The target is a Cof family protein from Lactobacillus.

Target sequence: MSKIKLIAIDIDGTLVNSKKEITPAVKEAFLAARERGIQIVICTGRPLSGAQCYLDELGLNCQDNEYVVSFNGAVVESTNGQVIFKQGLKYEDYIDLEVIARKLNLYFHSVSLDRIYTANRDLGHYTIYNSRVVKLEVSYRTQEEMRHIPIIKCMYIDDPDYLDSKITSPLF

Starting minibinder sequence: GAFDSDDLAPLLYEFIEIADRGEISPEFERRLRRFRDPELHRRLAALLAVVRAARGESDPSPEPDLVAVIGPDGDVYLLTFR

Co-folded model of the target and the binder:
């Protein structure tokens, strides 16, 4: 029988409990699996910066041979920050999404590997909250200034009831 | 049926026991799922990149690499990479 060499684990609903904590039992099992040569890879919708606390807690931080699947599979990085795989958005797709946000009066921001960008002149509190969760600073950039910035994802970010009343949000 | 970290530890120990004994337990078999969702397709390229990075420049093993993916509901997917 072939051996399992790698286990990929999501953070929310899997690695952490409802309090967003990794239990001691999981930490012990994780160490036991690693002692058998099983590599465990954390998967998340967040940028690497937003998962750093869990990597630190599990002893995976800052290593050439440990990896994180971030942005729901759009990026793979070593835990010391080397990018192994990246699928970004095209500038034309960013423009299409940003135009929709303007037409529907929605807060909108874009996320790169290391920064959040917005053309909104007034920041919404959901952008500020998200910045704190994923530990990325926010910069104002016009849509034209975004032409040469590698964008990983874009978000319509507003009150959930308001969003439901306005759009179905396609994410690329 | 909510799955969370309280359920994860026993599942990880089952992986270890499978690696030691070479047999899949009935509990583990109940959690196995087949790929059917587009969201898993988006993860396949990323997981392949991880497998290739973990191998480095080494020659292929005579046996394929097995990767287990544990999803939010405790569903388990087994992937085979050459």
């Amino acid at each position: 029988m072939s051996k399992i060499k790698l286990i990929a684990i999501d953070i929310d609903g899997t690695l952490v409990n409802s309090k967003k904590e990794i239990t001691p039992a999981v930490k012990e099992a994780f160490l036991a699996a690693r002692e058998r040569g099983i590599q465990i890879v954390i998967c998340t919708g967040r940028p690497l910066s937003g998962a750093q606390c869990y990597l630190d807690e599990l002893g995976l931080n800052c290593q050439d041979n440990e990896y994180v699947v971030s942005f729901n599979g759009a990026v793979v990085e070593s835990t010391n920050g080397q990018v192994i795989f990246k699928q970004g958005l095209k500038y034309e797709d960013y423009i299409d999404l940003e135009v929709i946000a303007r037409k529907l009066n929605l807060y909108f921001h874009s996320v790169s590997l290391d920064r959040i960008y917005t053309a909104n002149r007034d920041l919404g509190h959901y952008t500020i909250y998200n910045s704190r969760v994923v530990k990325l600073e926010v910069s104002y950039r016009t849509q034209e200034e975004m032409r040469h910035i590698p964008i990983i994802k874009c978000m319509y970010i507003d009150d959930p009831d308001y969003l439901d009343s306005k759009i179905t949000s396609p994410l690329f | 049926g909510a799955f969370d970290s309280d359920d994860l530890a026993p599942l990880l120990y089952e992986f270890i026991e499978i690696a030691d004994r070479g047999e899949i337990s009935p509990e583990f078999e109940r959690r196995l799922r087949r790929f059917r969702d587009p969201e898993l397709h988006r993860r396949l390229a990323a997981l392949l990149a991880v497998v290739r990075a973990a191998r480095g420049e080494s020659d292929p093993s005579p046996e394929p690499d097995l990767v287990a993916v544990i999803g939010p509901d405790g569903d388990v997917y087994l992937l085979t990479f050459r």

All structures here were modelled, so every effect on binding is a prediction rather than a measurement.

## Design 1: A9->V, A46->M, I70->H

Set against the starting binder, the A9->V, A46->M, I70->H variant was predicted to bind less well. Binder A9 had rested on target A25 and V26, A46 on target V69, G73 and F85, and I70 on target I7 and T14. Larger or more polar side chains may have fitted poorly, but the variant could not be placed reliably, and no single mutation could be blamed.

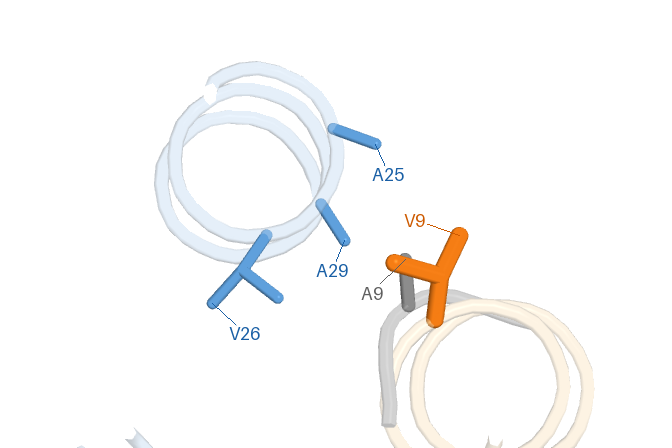
A9->V is shown with the old side chain gray, the new one orange, and target A25, V26 and A29 blue. Dashes in these pictures mark polar contacts in a single prediction; only those that persist from model to model count as bonds in the text.

## Design 2: P72->Q

The P72->Q variant performed on par with the starting binder in the prediction. Both proline and glutamine only grazed target D10 and D12 to T14, which probably left little to gain or lose. Proline stayed.

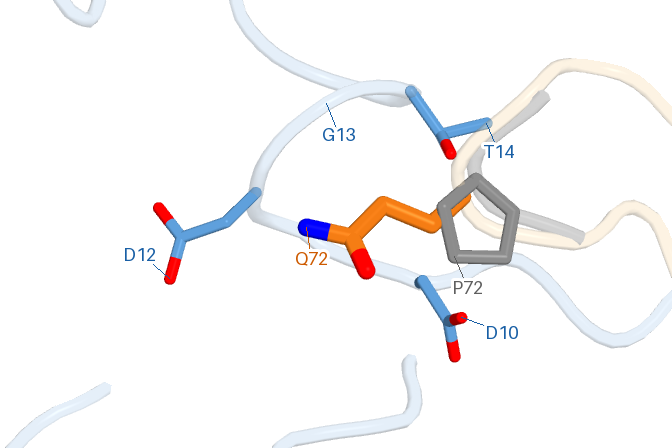
P72->Q is shown with target D10, D12, G13 and T14.

## Design 3: R43->K, A54->Q, I70->T

With R43->K, A54->Q and I70->T, predicted binding was far tighter than at the start. In binder helix 3, position 43 traded a salt bridge with target D10 for packing on target G73 and F85 and a hydrogen bond to the G73 backbone. Binder Q54 reached target N65, and binder L47 settled against target L6, V41 and Y67.

On strand 1, binder T70 lost the packing on target I7 and T14 but kept the backbone pairing with target A8. Better seating of helix 3 may explain the gain, though this comparison isolated no mutation. All three were carried forward.

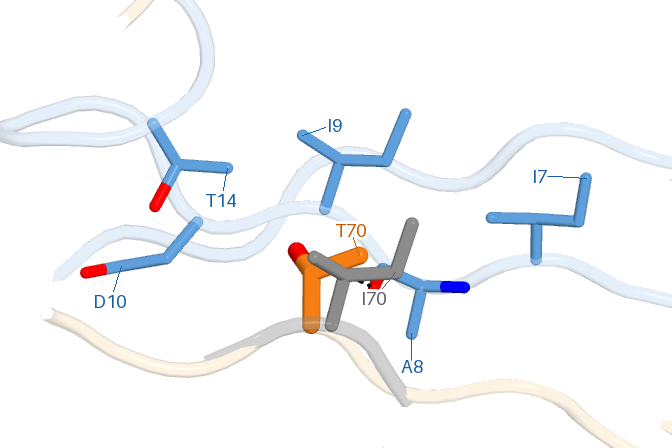
I70->T is shown with target I7 to D10 and T14.

## Design 4: E63->D

E63->D worsened predicted binding and was dropped. Binder E63 had touched target M1, which the shorter aspartate no longer held. Far along the chain, binder S5 also lost hydrogen bonds to target T14 and L15, for no evident reason.

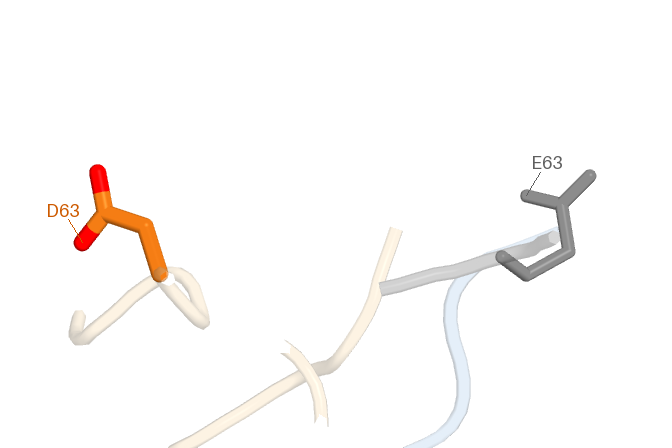
E63->D is shown with the old binder laid onto the new pose and no target residue close enough to draw.

## Design 5: R55->D

The R55->D variant was computed to perform about as well as the best design so far. This helix 3 position exchanged hydrogen bonds with target G37 and Q39 for a salt bridge with target K5, plausibly an even trade. Arginine stayed.

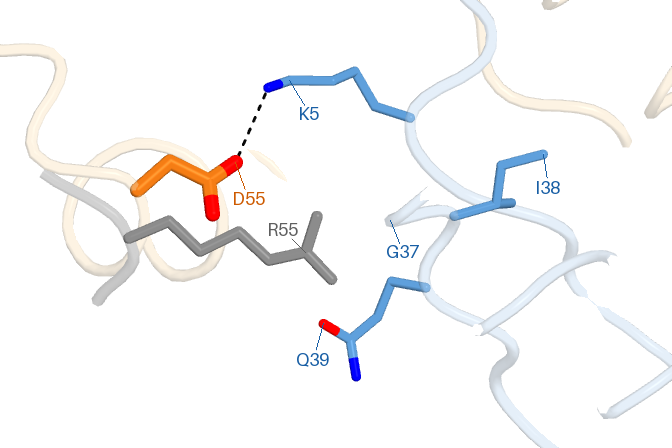
R55->D is shown with target K5, G37, I38 and Q39.

## Design 6: Y13->R, I16->T, L44->F

Set against the best design so far, the Y13->R, I16->T, L44->F variant had inferior predicted binding. In helix 1, binder R13 largely let go of target A29, and T16 lost target A32 and A33 while keeping R36. Binder F44 gained target L6, A8 and V69, but apparently this did not offset the lost nonpolar contact between the helices. None was kept.

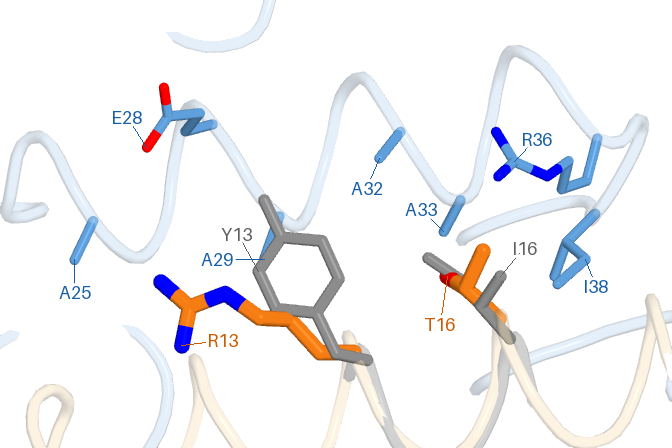
I16->T and Y13->R are shown with target residues including A29, A32, A33 and R36.

## Design 7: Q54->M, D65->T, L66->A

The Q54->M, D65->T, L66->A variant performed far worse in the prediction and was discarded. Binder Q54 had contacted target N65, D65 had lain against target K5, and L66 had covered target S2 to I4 while pairing with the K3 and K5 backbones. Trimming the leucine may have loosened the strand, but without a dependable model of the complex the cause stayed uncertain.

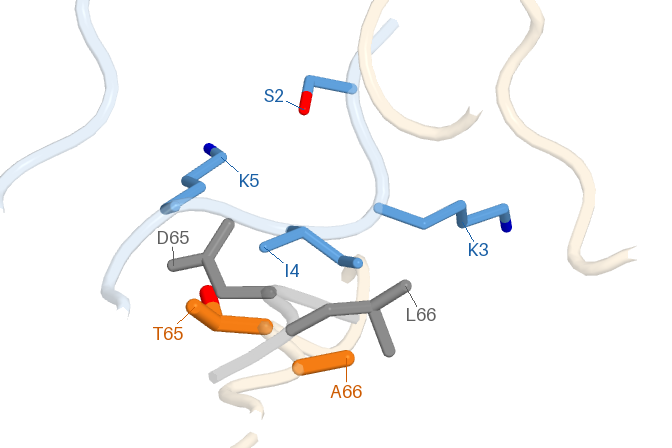
L66->A and D65->T are shown with target S2, K3, I4 and K5.

## Design 8: E63->R, P64->S, A68->R

With E63->R, P64->S and A68->R, modelled binding was far weaker, and none was kept. The binder shifted, and all three positions lost steady contact: 63 with target M1, 64 with target S2, and 68 with target L6, I7 and A8. A long, charged side chain at 68 may have disrupted the backbone pairing between strands, although the loop mutations could also have contributed.

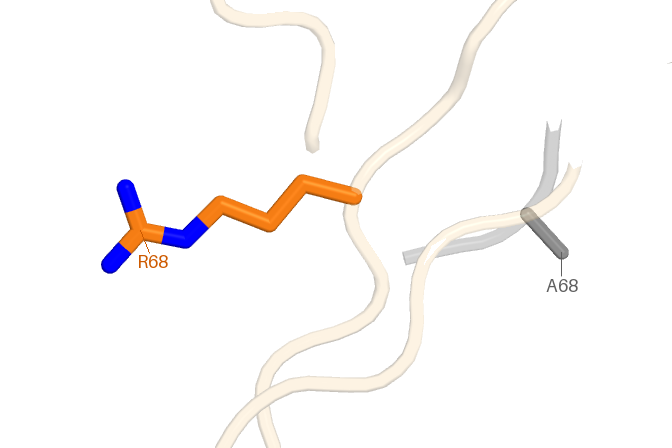
A68->R is shown with the old binder laid onto the new pose and no target residue near enough to draw.

## Design 9: T70->I

T70->I improved predicted binding and was carried forward. The restored isoleucine again lay against target I7 and T14, and its backbone paired with target D10 as well as A8. Both side chains are branched and suit a strand, so the larger nonpolar surface probably made the difference. This suggested that the gain in design 3 had come from position 43, position 54 or both.

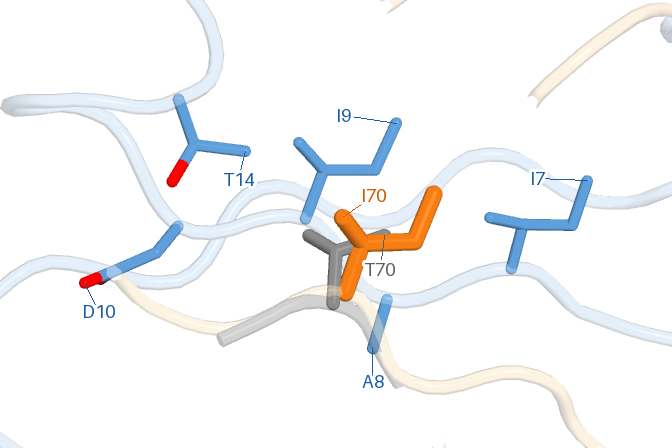
T70->I is shown with target I7 to D10 and T14.

## Design 10: L12->K

The L12->K variant was predicted to perform far worse than the best design so far. Binder L12 had sat among target I7, A29 and F30, a nonpolar patch where burying a charge would probably be costly. The variant yielded no trustworthy bound arrangement, and leucine stayed.

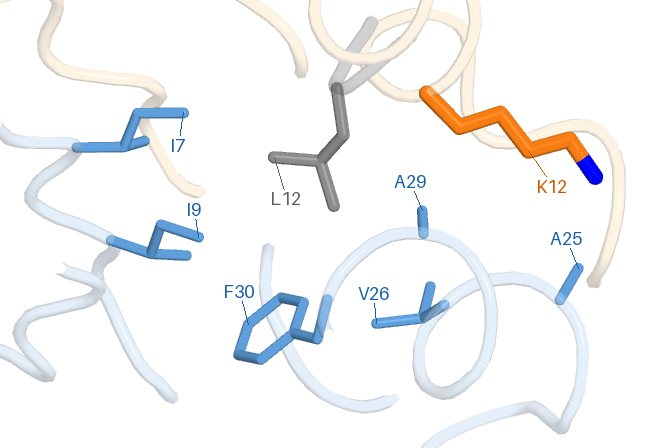
L12->K is shown laid onto the earlier design's pose, with target residues including I7, A29 and F30.

## Design 11: S5->H, L47->W, L66->I

Set against the best design so far, the S5->H, L47->W, L66->I variant had far inferior predicted binding. Binder H5 lacked serine's hydrogen bonds to the target L15 and T23 backbones. Binder W47 left the pocket of target L6, V41, Y67 and V76 for A8 and V69. Since binder I66 kept leucine's contacts, excess bulk at 5 or 47 seemed the likelier cause. All three were dropped.

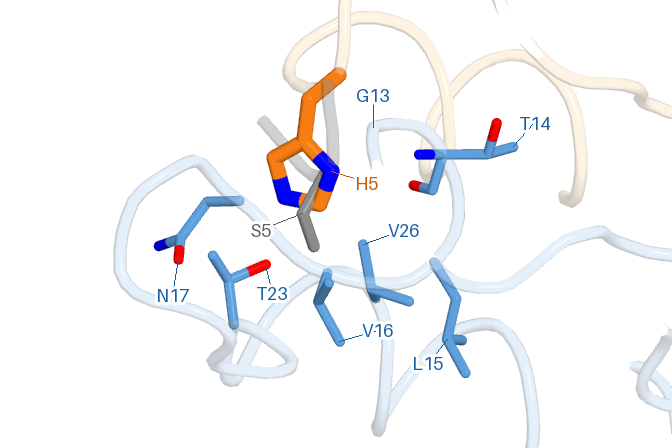
S5->H is shown with target G13 to N17, T23 and V26.

## Design 12: K43->A

The K43->A variant performed better in the prediction and became the best design so far. Alanine still touched target G73 and F85, despite losing the hydrogen bond to G73. No new contact explained the gain; perhaps a small helix-forming residue avoided the cost of confining a flexible, charged lysine.

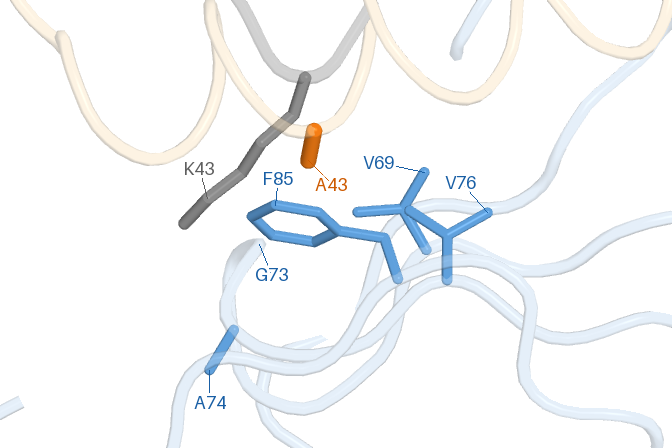
K43->A is shown with target V69, G73, A74, V76 and F85.

## Design 13: E39->L

The E39->L variant and the best design so far were predicted to bind about equally. Binder E39 had only brushed target G73, whereas leucine reached target G73, A74, F85 and Q87. The added contact brought no clear benefit, and glutamate stayed.

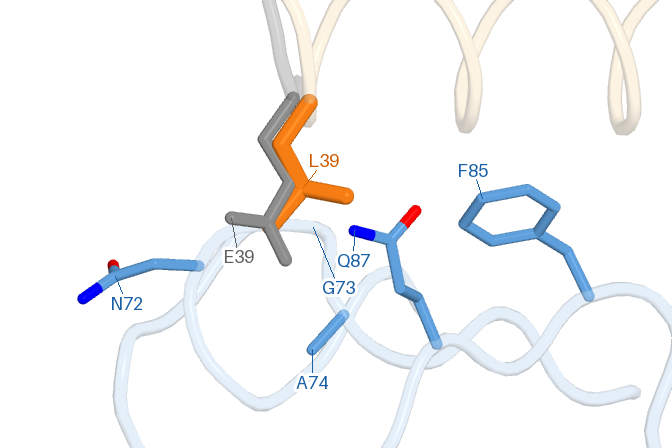
E39->L is shown with target N72, G73, A74, F85 and Q87.

## Design 14: F15->K

F15->K sharply worsened predicted binding and was discarded. Lysine still lay against target I4 and I7, though binder A43 lost target F85. Chemistry probably mattered more than proximity here, since a charged side chain is a poor substitute for an aromatic ring beside two isoleucines.

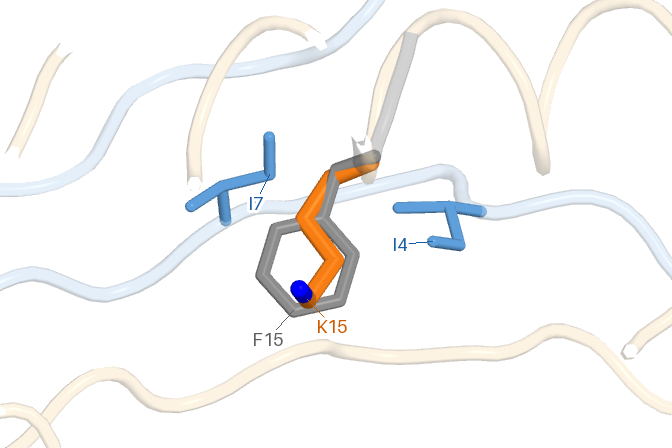
F15->K is shown with target I4 and I7.

## Design 15: L47->V

The L47->V variant was computed to perform worse than the best design so far. Valine kept target L6, Y67 and V76 but fell short of V41, while binder A43 and A46 lost target F85. Despite some new contacts nearby, the shorter side chain apparently underfilled the pocket. Leucine stayed.

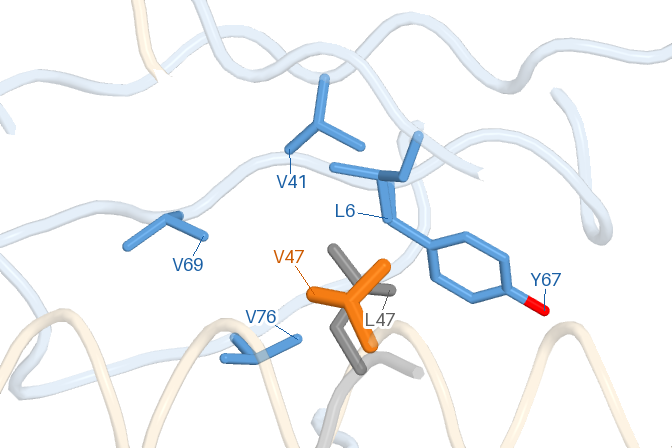
L47->V is shown with target L6, V41, Y67, V69 and V76.

## Design 16: S5->N, E57->F, G74->Y

Set against the best design so far, the S5->N, E57->F, G74->Y variant was about equal in predicted binding. Binder N5 kept the hydrogen bond to target L15 but lost those to T14 and T23, and binder F57 gave up a salt bridge with target K5. New packing of binder Y74 on target T14 may have compensated. None was kept.

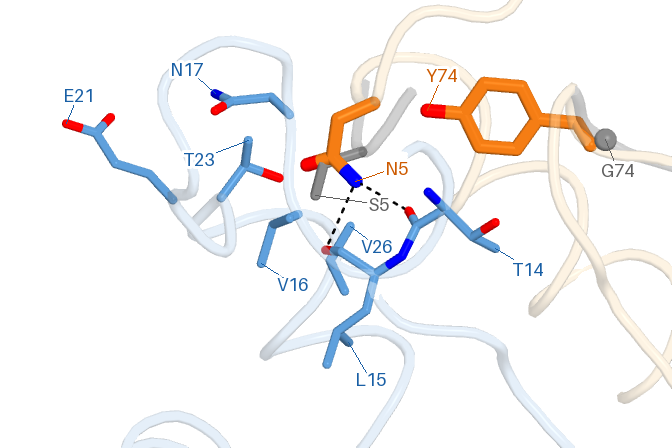
S5->N and G74->Y are shown with target residues including T14 to N17 and T23.

## Design 17: A43->S

The A43->S variant performed on par with the best design so far in the prediction. Serine touched target G73 and F85 and restored the hydrogen bond to the G73 backbone. Lysine had made that bond too, so small size or lack of charge seemed to matter more. Alanine stayed.

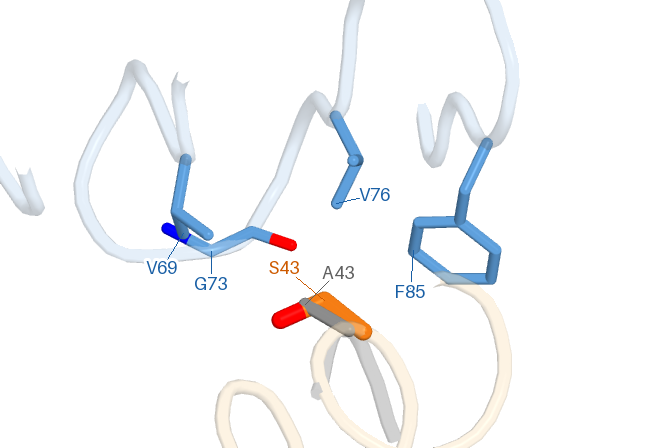
A43->S is shown with target V69, G73, V76 and F85.

## What the predictions favored

Design 12 was the best overall, with far better predicted binding than the start, from which it differed by R43->A and A54->Q.

Final sequence: GAFDSDDLAPLLYEFIEIADRGEISPEFERRLRRFRDPELHRALAALLAVVRAQRGESDPSPEPDLVAVIGPDGDVYLLTFR

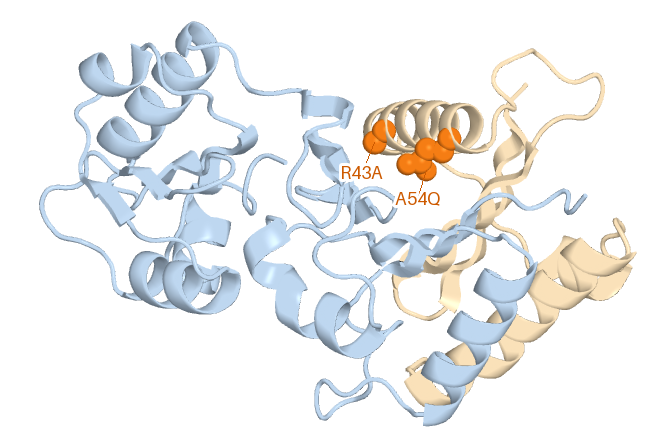
The final complex is shown with the target pale blue, the binder pale orange, and side chains that differ from the start as orange spheres.

The predictions favored a binder strand, running through L66, A68 and I70, that paired with the target backbone between K3 and D10. Isoleucine suited position 70 better than threonine. Designs with alanine at 66 or arginine at 68 fared far worse, though both carried other mutations.

On binder helix 1, the predictions favored nonpolar L12 and F15 against target I4, I7, A29 and F30, and lysine at either position was very costly. Support for binder Y13 and I16 against the target helix, and for a small hydrogen-bonding residue at 5, came only from combined mutations.

On binder helix 3, they favored a small, uncharged residue at 43 beside target G73 and F85, and leucine at 47 in the pocket of target L6, V41, Y67 and V76. Binder Q54 reached target N65 and Y67, although its contribution was never isolated. Binder positions 39, 55 and 72 tolerated the substitutions tried, whereas shortening E63 did not go unpenalized. The main things to avoid were charge on the nonpolar patches, a poorly fitting side chain at 47, and disruption of the strand pairing.